# Side chains at a minibinder's interface with a bacterial kinase

An aspartate on a helix of bacterial UDP-N-acetylglucosamine kinase marks this binding site: it hydrogen-bonds to the backbone of a 65-residue minibinder, just where the binder's first helix begins.

Target sequence: MPQLYLLGGPNGAGKTTSAYALLRSELSAIEFVNADIIAARLNPAHPESVAFRAGRMMLERLEQLILYGSDFIFESTLASRSFARLLLRCRERAYFVNLLYFWLDSPELAVSRVANRVRSGGHFVAPEDVRRRYDRSIANLRELYIPLADSWRVYDNSCETARKLAEGNRTDSITIYDQQGWQSLTGAEDV

Starting binder: SNEAVSEFFDLMNETEEKGEEAYEKGKISEEELKEVKERIERIIGLPFDIAVRRLKEFANELLSL

Backbone model:
């Protein structure tokens, strides 16, 4: 059964690093499709100069992988609804959709994490955009992406070590490990 | 830079979503929605930092409808 691993979470959540730390043996042999990696291969000195080309190549690669039933990893903030169609296509081709979501317990923490990343040479994102995407990402997680997953796991990545907050599957079995954190996530205001 | 290309795609998708929302709410016509998509296509063809700035400006314009 082909496997999709969707890594989700707000800006600054450290979702890729945390996913590989948690699931090294599961993920190490699976192709990671990422537009920033494609851009860096196309133009190492100025990857932003090929941003649109890298994004189109990413979408084409995703299409090929789905067509051949190959396992892959994909990363998104989930602030956009556009990847729901990708998941529906995967399910039509009998993919098992694994959702791994890396949550931060406040939008202010996300802003702080991005600011620290920028001070270390990372990409700038305006605080208002970080806050808006944080809210959209959580709303989309609840309303759109969890319902499309065969298995989902939400991690609280607010501290040094990611801790599992809740998990479930398509048969509506849910396990909550942090009741206060889960209530905070599920009670967050929409958009 | 780390995540710069992914953030650009998030911004592009968010801008298109605002145009689609305006259409669904009856604030713009189907023809105007086609023009929104065409304008996004022209903007993303610009140099990266200019394209990012223009997309943010356009998204704000669409939000004000």
């Amino acid at each position: 059964m082909p496997q999709l691993y969707l890594l989700g979470g707000p800006n600054g959540a450290g979702k890729t690093t945390s996913a590989y730390a948690l699931l090294r043996s599961e993920l190490s042999a699976i192709e990671f499709v990422n537009a920033d990696i494609i851009a860096a291969r196309l133009n190492p000195a100025h990857p932003e100069s090929v941003a649109f080309r890298a994004g189109r190549m990413m979408l084409e690669r995703l299409e090929q992988l789905i067509l051949y039933g190959s396992d892959f990893i994909f990363e998104s903030t989930l602030a956009s609804r556009s990847f729901a169609r990708l998941l529906l296509r995967c399910r039509e081709r009998a993919y098992f959709v694994n959702l791994l979501y890396f949550w931060l317990d406040s939008p202010e923490l996300a802003v702080s994490r991005v600011a620290n990343r920028v001070r270390s040479g990372g990409h700038f994102v305006a605080p208002e955009d970080v806050r808006r995407r944080y809210d959209r990402s959580i709303a989309n997680l609840r309303e759109l992406y969890i319902p499309l997953a065969d298995s989902w796991r939400v991690y609280d990545n607010s501290c040094e070590t990611a801790r599992k907050l809740a998990e479930g599957n398509r048969t509506d079995s849910i396990t909550i490990y942090d009741q206060q954190g889960w209530q905070s996530l599920t009670g967050a205001e929409d958009v | 830079s780390n995540e710069a290309v992914s953030e650009f795609f998030d911004l592009m998708n968010e801008t298109e979503e605002k145009g689609e929302e305006a259409y669904e709410k009856g604030k713009i016509s189907e023809e105007e929605l086609k023009e929104v998509k065409e304008r996004i296509e022209r903007i993303i063809g610009l140099p990266f930092d200019i394209a990012v700035r223009r997309l943010k400006e356009f998204a704000n314009e669409l939000l004000s409808l």

All structures and outcomes here are computed predictions, and none is a laboratory measurement. Each candidate is made from, and compared with, the best design so far, called the reference.

## The charged flank

The first candidate carries Glu17→Asp in binder helix 1, where the glutamate hydrogen-bonds to target Ser80 and the backbone of Arg81. The predicted effect is positive, and this becomes the reference. Asp17 keeps those bonds and also rests against both residues, while binder Glu21 gains a salt bridge to target Arg136. The shorter side chain probably allows a snugger fit.

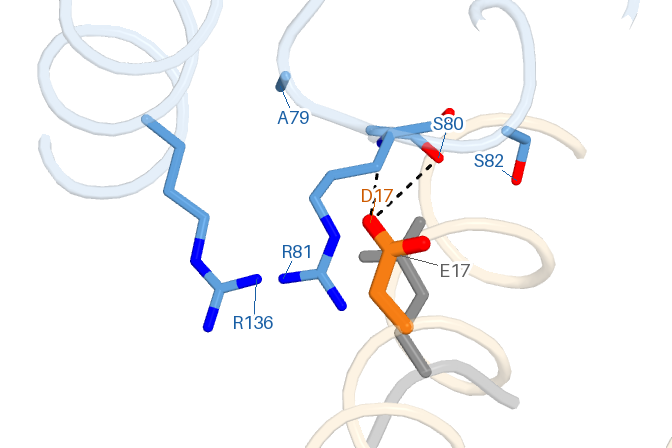
Glu17→Asp beside target Ser80, Arg81 and Arg136, with the old side chain gray, the new one orange and target residues blue. The close-ups each come from a single predicted structure, whose polar contacts are dashed; some don't hold up in repeat predictions, and the text doesn't count them.

In helix 3, Lys56→Asp replaces a lysine that only grazes target Asp129. Predicted binding is about the same, so the reference stands. Asp56 forms salt bridges with target Arg132 and Arg133 but also lies against the negative Asp129, so attraction and repulsion may cancel.

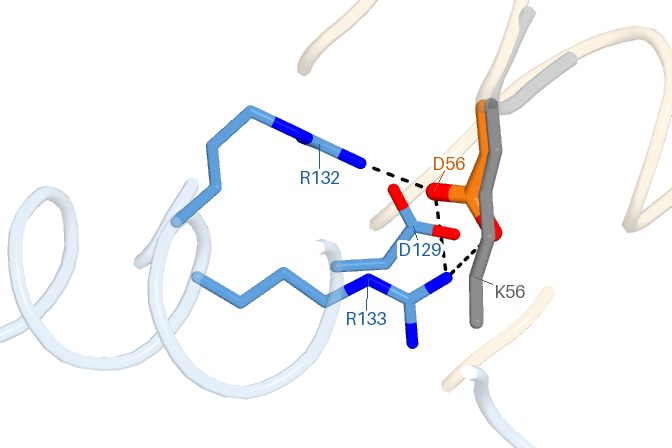
Lys56→Asp near target Asp129, Arg132 and Arg133, with the old binder laid onto the new pose.

## The N-terminal loop and helix 1

Glu3→Ser alters a loop residue that forms a salt bridge with target Arg117. The predicted effect is neutral, and Glu3 stays. The serine hydrogen-bonds to target Asp36 instead, apparently an even trade.

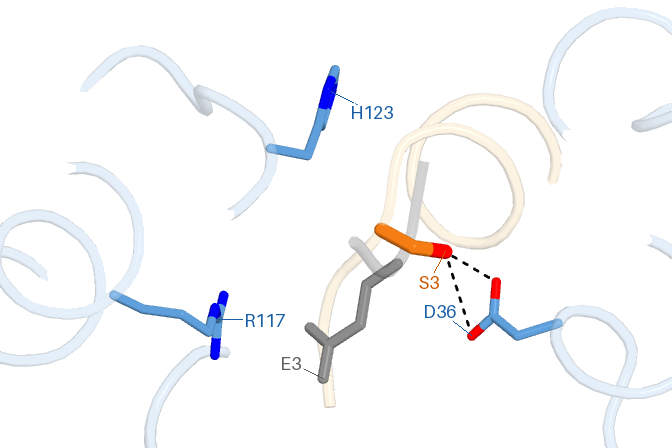
Glu3→Ser with target Asp36, Arg117 and His123.

Phe9→Tyr adds a hydroxyl to a ring lying on target Ala51 and Gly55. The modelled interface improves, making this the reference. Tyr9 retains the packing and hydrogen-bonds to the backbone of target Ala51 and Phe52. Glycine leaves room for a ring to approach the helix, and the hydroxyl plausibly anchors it there.

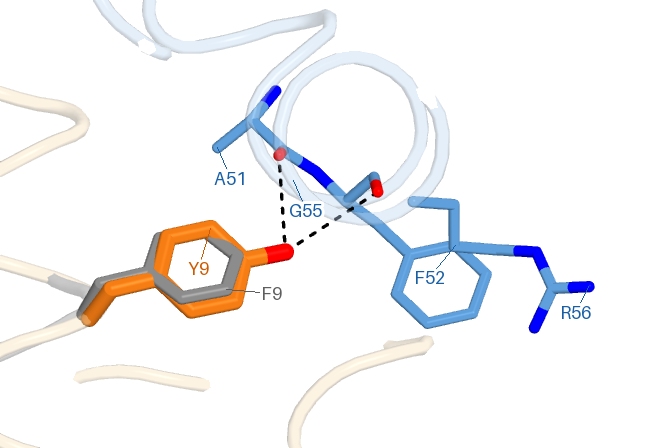
Phe9→Tyr against target Ala51, Phe52 and Gly55.

The next candidate combines Phe8→Ala, Tyr9→Phe and Lys56→Asp. In the reference, Phe8 touches target Ala51, Tyr9 makes the contacts just described, and Lys56 skims target Asp129. Together the swaps are predicted to improve binding, and all three are carried forward.

The binder shifts on the target. Ala8 meets target Phe52, Phe9 lies against target Gly55, Arg56, Met58 and Leu59, and Asp56 pairs with target Arg132 and Arg133. Less bulk at position 8 may let the neighboring ring settle differently, but no single swap can take the credit.

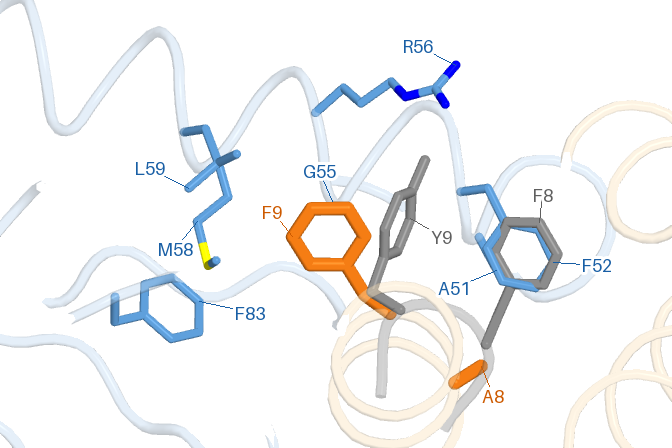
Tyr9→Phe and Phe8→Ala among target Ala51, Phe52, Gly55, Arg56, Met58 and Leu59.

## Around target Asp36

Ala4→Ser changes a residue that touches target His123 and bonds through its backbone to Asp36. The modelled interface is no better or worse, so Ala4 remains. Serine keeps the backbone bond, which may matter more than the side chain, and binder Asp49 takes over contact with target His123.

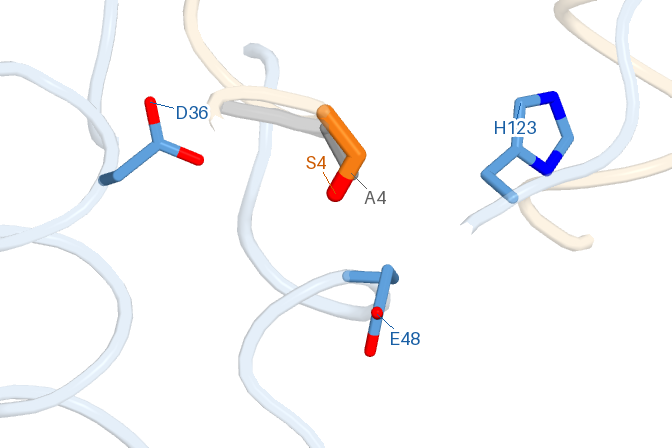
Ala4→Ser near target Asp36, Glu48 and His123.

Next door, Val5→Lys replaces a valine nestled among target Ala35, Asp36, Ala39 and Ala51, its backbone bonded to Asp36. The predicted effect is strongly negative, and the swap is dropped. Lysine reaches target Pro47 and Glu48, but binder positions 4, 5 and 6 lose their backbone bonds to Asp36. The long, charged chain seems to dislodge the start of the helix.

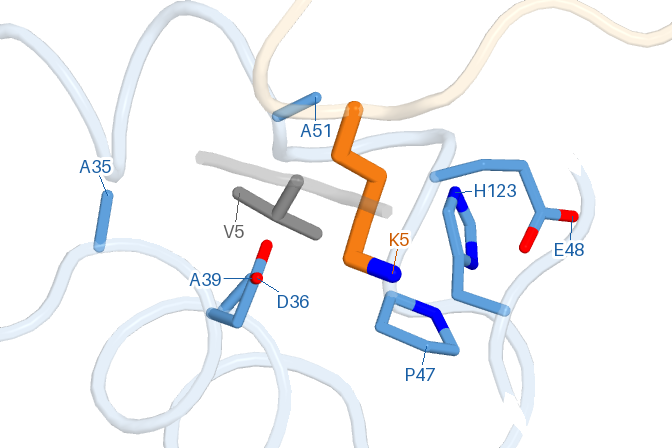
Val5→Lys among target Ala35, Asp36, Ala39, Pro47, Glu48 and Ala51.

## The edges of the interface

Phe48→Leu, in helix 3, removes a ring that contacts target Glu48, Ala51 and His123. Predicted binding holds steady, and the reference is unchanged. Leucine still touches target Glu48 and Ala51 and exchanges His123 for Phe52, suggesting that either hydrophobic shape serves.

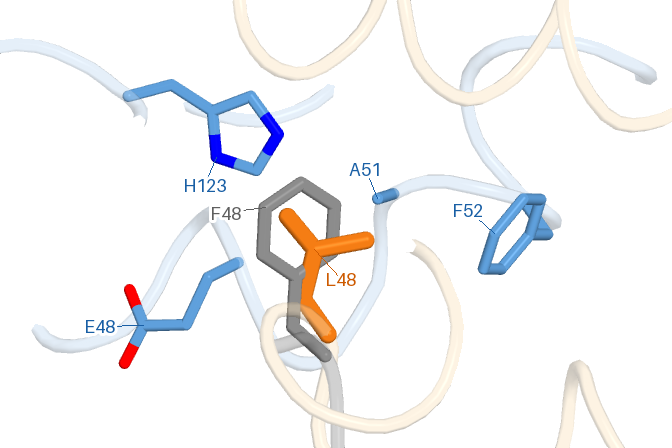
Phe48→Leu beside target Glu48, Ala51, Phe52 and His123.

Glu21→Arg reverses the charge of a helix 1 residue paired with target Arg136. Little changes in predicted binding, and Glu21 is retained. The arginine loses the salt bridge and lies against target Arg81 despite their like charges. The contacts do not readily explain this tolerance.

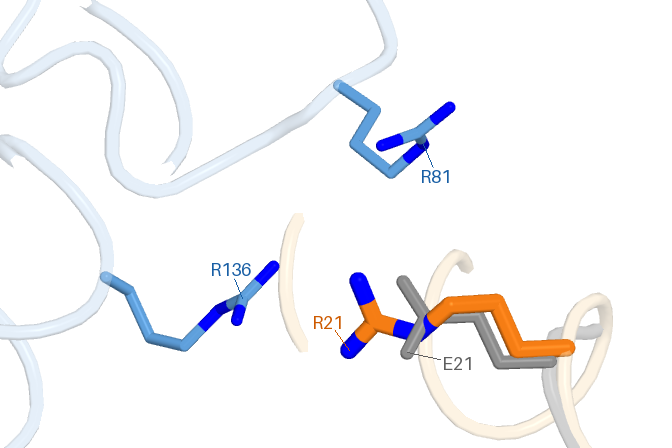
Glu21→Arg with target Arg81 and Arg136.

In helix 2, Ile44→Met changes a branched side chain that leans on target Phe52. The modelled interface deteriorates sharply, so isoleucine stays. Methionine still touches Phe52, but binder Glu41 loses its salt bridge to target Arg56, and binder Leu11 parts from target Arg133. Isoleucine may help hold the helices in place, though these losses hardly explain so large an effect.

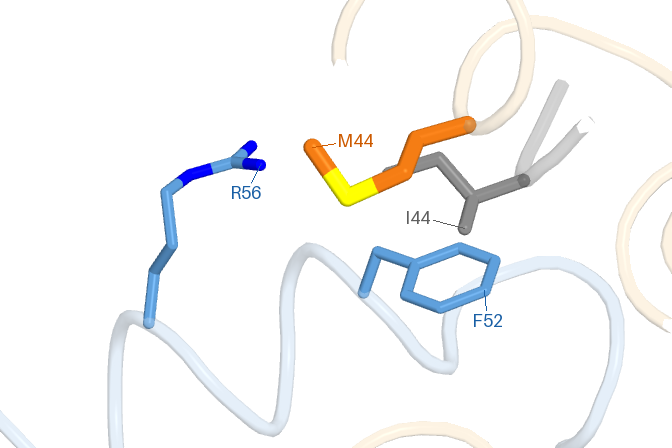
Ile44→Met near target Phe52 and Arg56.

## The binding face of helix 1

Val5→Ser puts a small polar residue where valine sits among target Ala35, Asp36, Ala39 and Ala51. With a neutral predicted effect, it does not displace the reference. Serine loses the Ala39 contact but keeps the others, including the backbone bond to Asp36. Set beside lysine, it suggests that compactness matters more here than hydrophobicity.

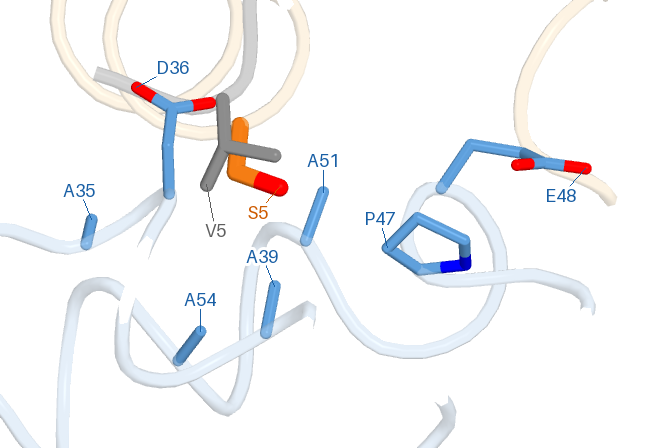
Val5→Ser among target Ala35, Asp36, Ala39 and Ala51.

Phe9→Met replaces the ring resting on target Gly55, Arg56, Met58 and Leu59. This swap is predicted to impair binding severely and is set aside. Methionine touches only target Phe52 and Gly55. A narrow, flexible chain probably cannot cover this patch as an aromatic ring does.

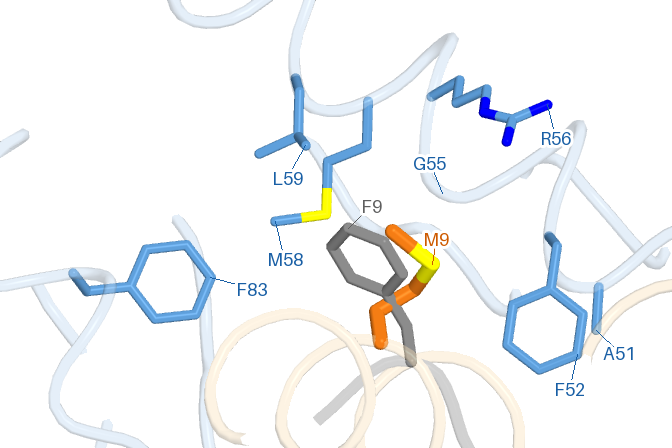
Phe9→Met with target Phe52, Gly55, Arg56, Met58 and Leu59.

One turn along, Asn13→Leu exchanges an amide touching target Ser82 for a hydrocarbon of similar size. The candidate is predicted to improve binding and becomes the reference. Leu13 contacts target Phe83 as well as Ser82, and its backbone bonds to Ser80. Binder Asp17 loses its bond to Ser80 but gains salt bridges to target Arg81 and Arg136, and binder Glu14 also pairs with Arg136. A nonpolar partner for Phe83 likely contributes, as may these new charge pairs.

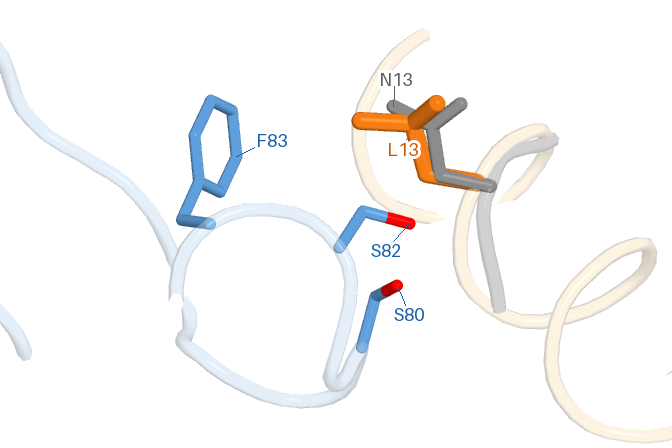
Asn13→Leu beside target Ser80, Ser82 and Phe83.

Leu11→Arg introduces a positive charge where leucine lies against target Arg133. Here the predicted effect is negative, and Leu11 is kept. The arginine forms a salt bridge with target Asp129 but sits close to the positive Arg133, while binder Asp10 loses its bonds to target Ser76 and the Thr77 backbone. Those costs appear to outweigh the gain.

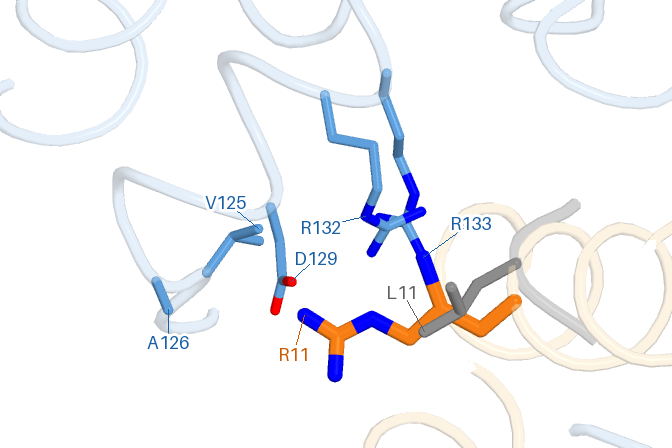
Leu11→Arg near target Asp129, Arg132 and Arg133.

Asp10→Pro replaces an aspartate hydrogen-bonded to target Ser76 and Thr77, including the latter's backbone. The modelled interface deteriorates greatly, leaving the reference in place. Proline instead touches target Phe83 and makes a backbone bond to Ser80, and binder Ala4 loses its bond to target Asp36. Proline lacks both a carboxylate and a backbone NH, so lost bonds and a distorted helix may each be responsible.

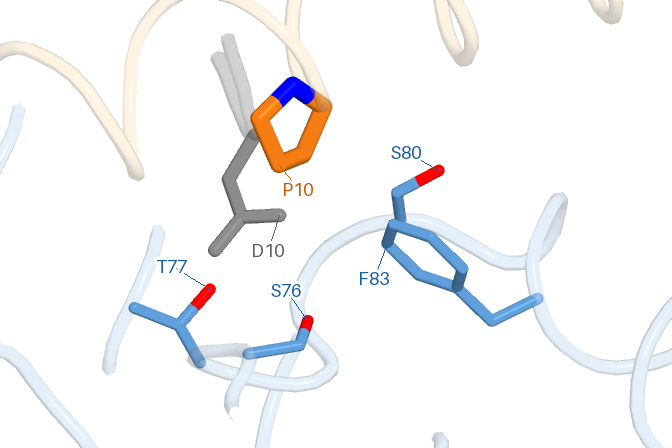
Asp10→Pro with target Ser76, Thr77, Ser80 and Phe83.

## The whole interface

The best design overall is the reference that introduced Leu13. It differs from the start by Phe8→Ala, Asn13→Leu, Glu17→Asp and Lys56→Asp, and its confidently modelled interface ranks far higher.

Final binder: SNEAVSEAFDLMLETEDKGEEAYEKGKISEEELKEVKERIERIIGLPFDIAVRRLDEFANELLSL

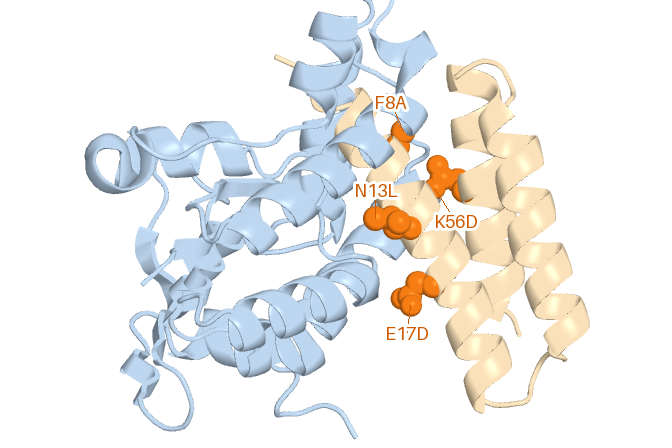
The final complex, with the target pale blue, the binder pale orange and side chains that differ from the start as orange spheres.

The predictions favor a binder whose first helix carries most of the interface. They prefer a compact residue at position 5, preserving backbone bonds to target Asp36; an aromatic ring at 9, over target Gly55; aspartate at 10, facing target Ser76 and Thr77; leucine at 13, against target Phe83; and aspartate at 17, beside target Arg81. From helix 2, isoleucine at 44 is favored against target Phe52. Binder Ala8 and Asp56 are supported only as part of a combination with Phe9, while positions 3, 4, 21 and 48 tolerate the swaps tried.

The same predictions argue against lysine at binder position 5, methionine at 9 or 44, proline at 10 and arginine at 11.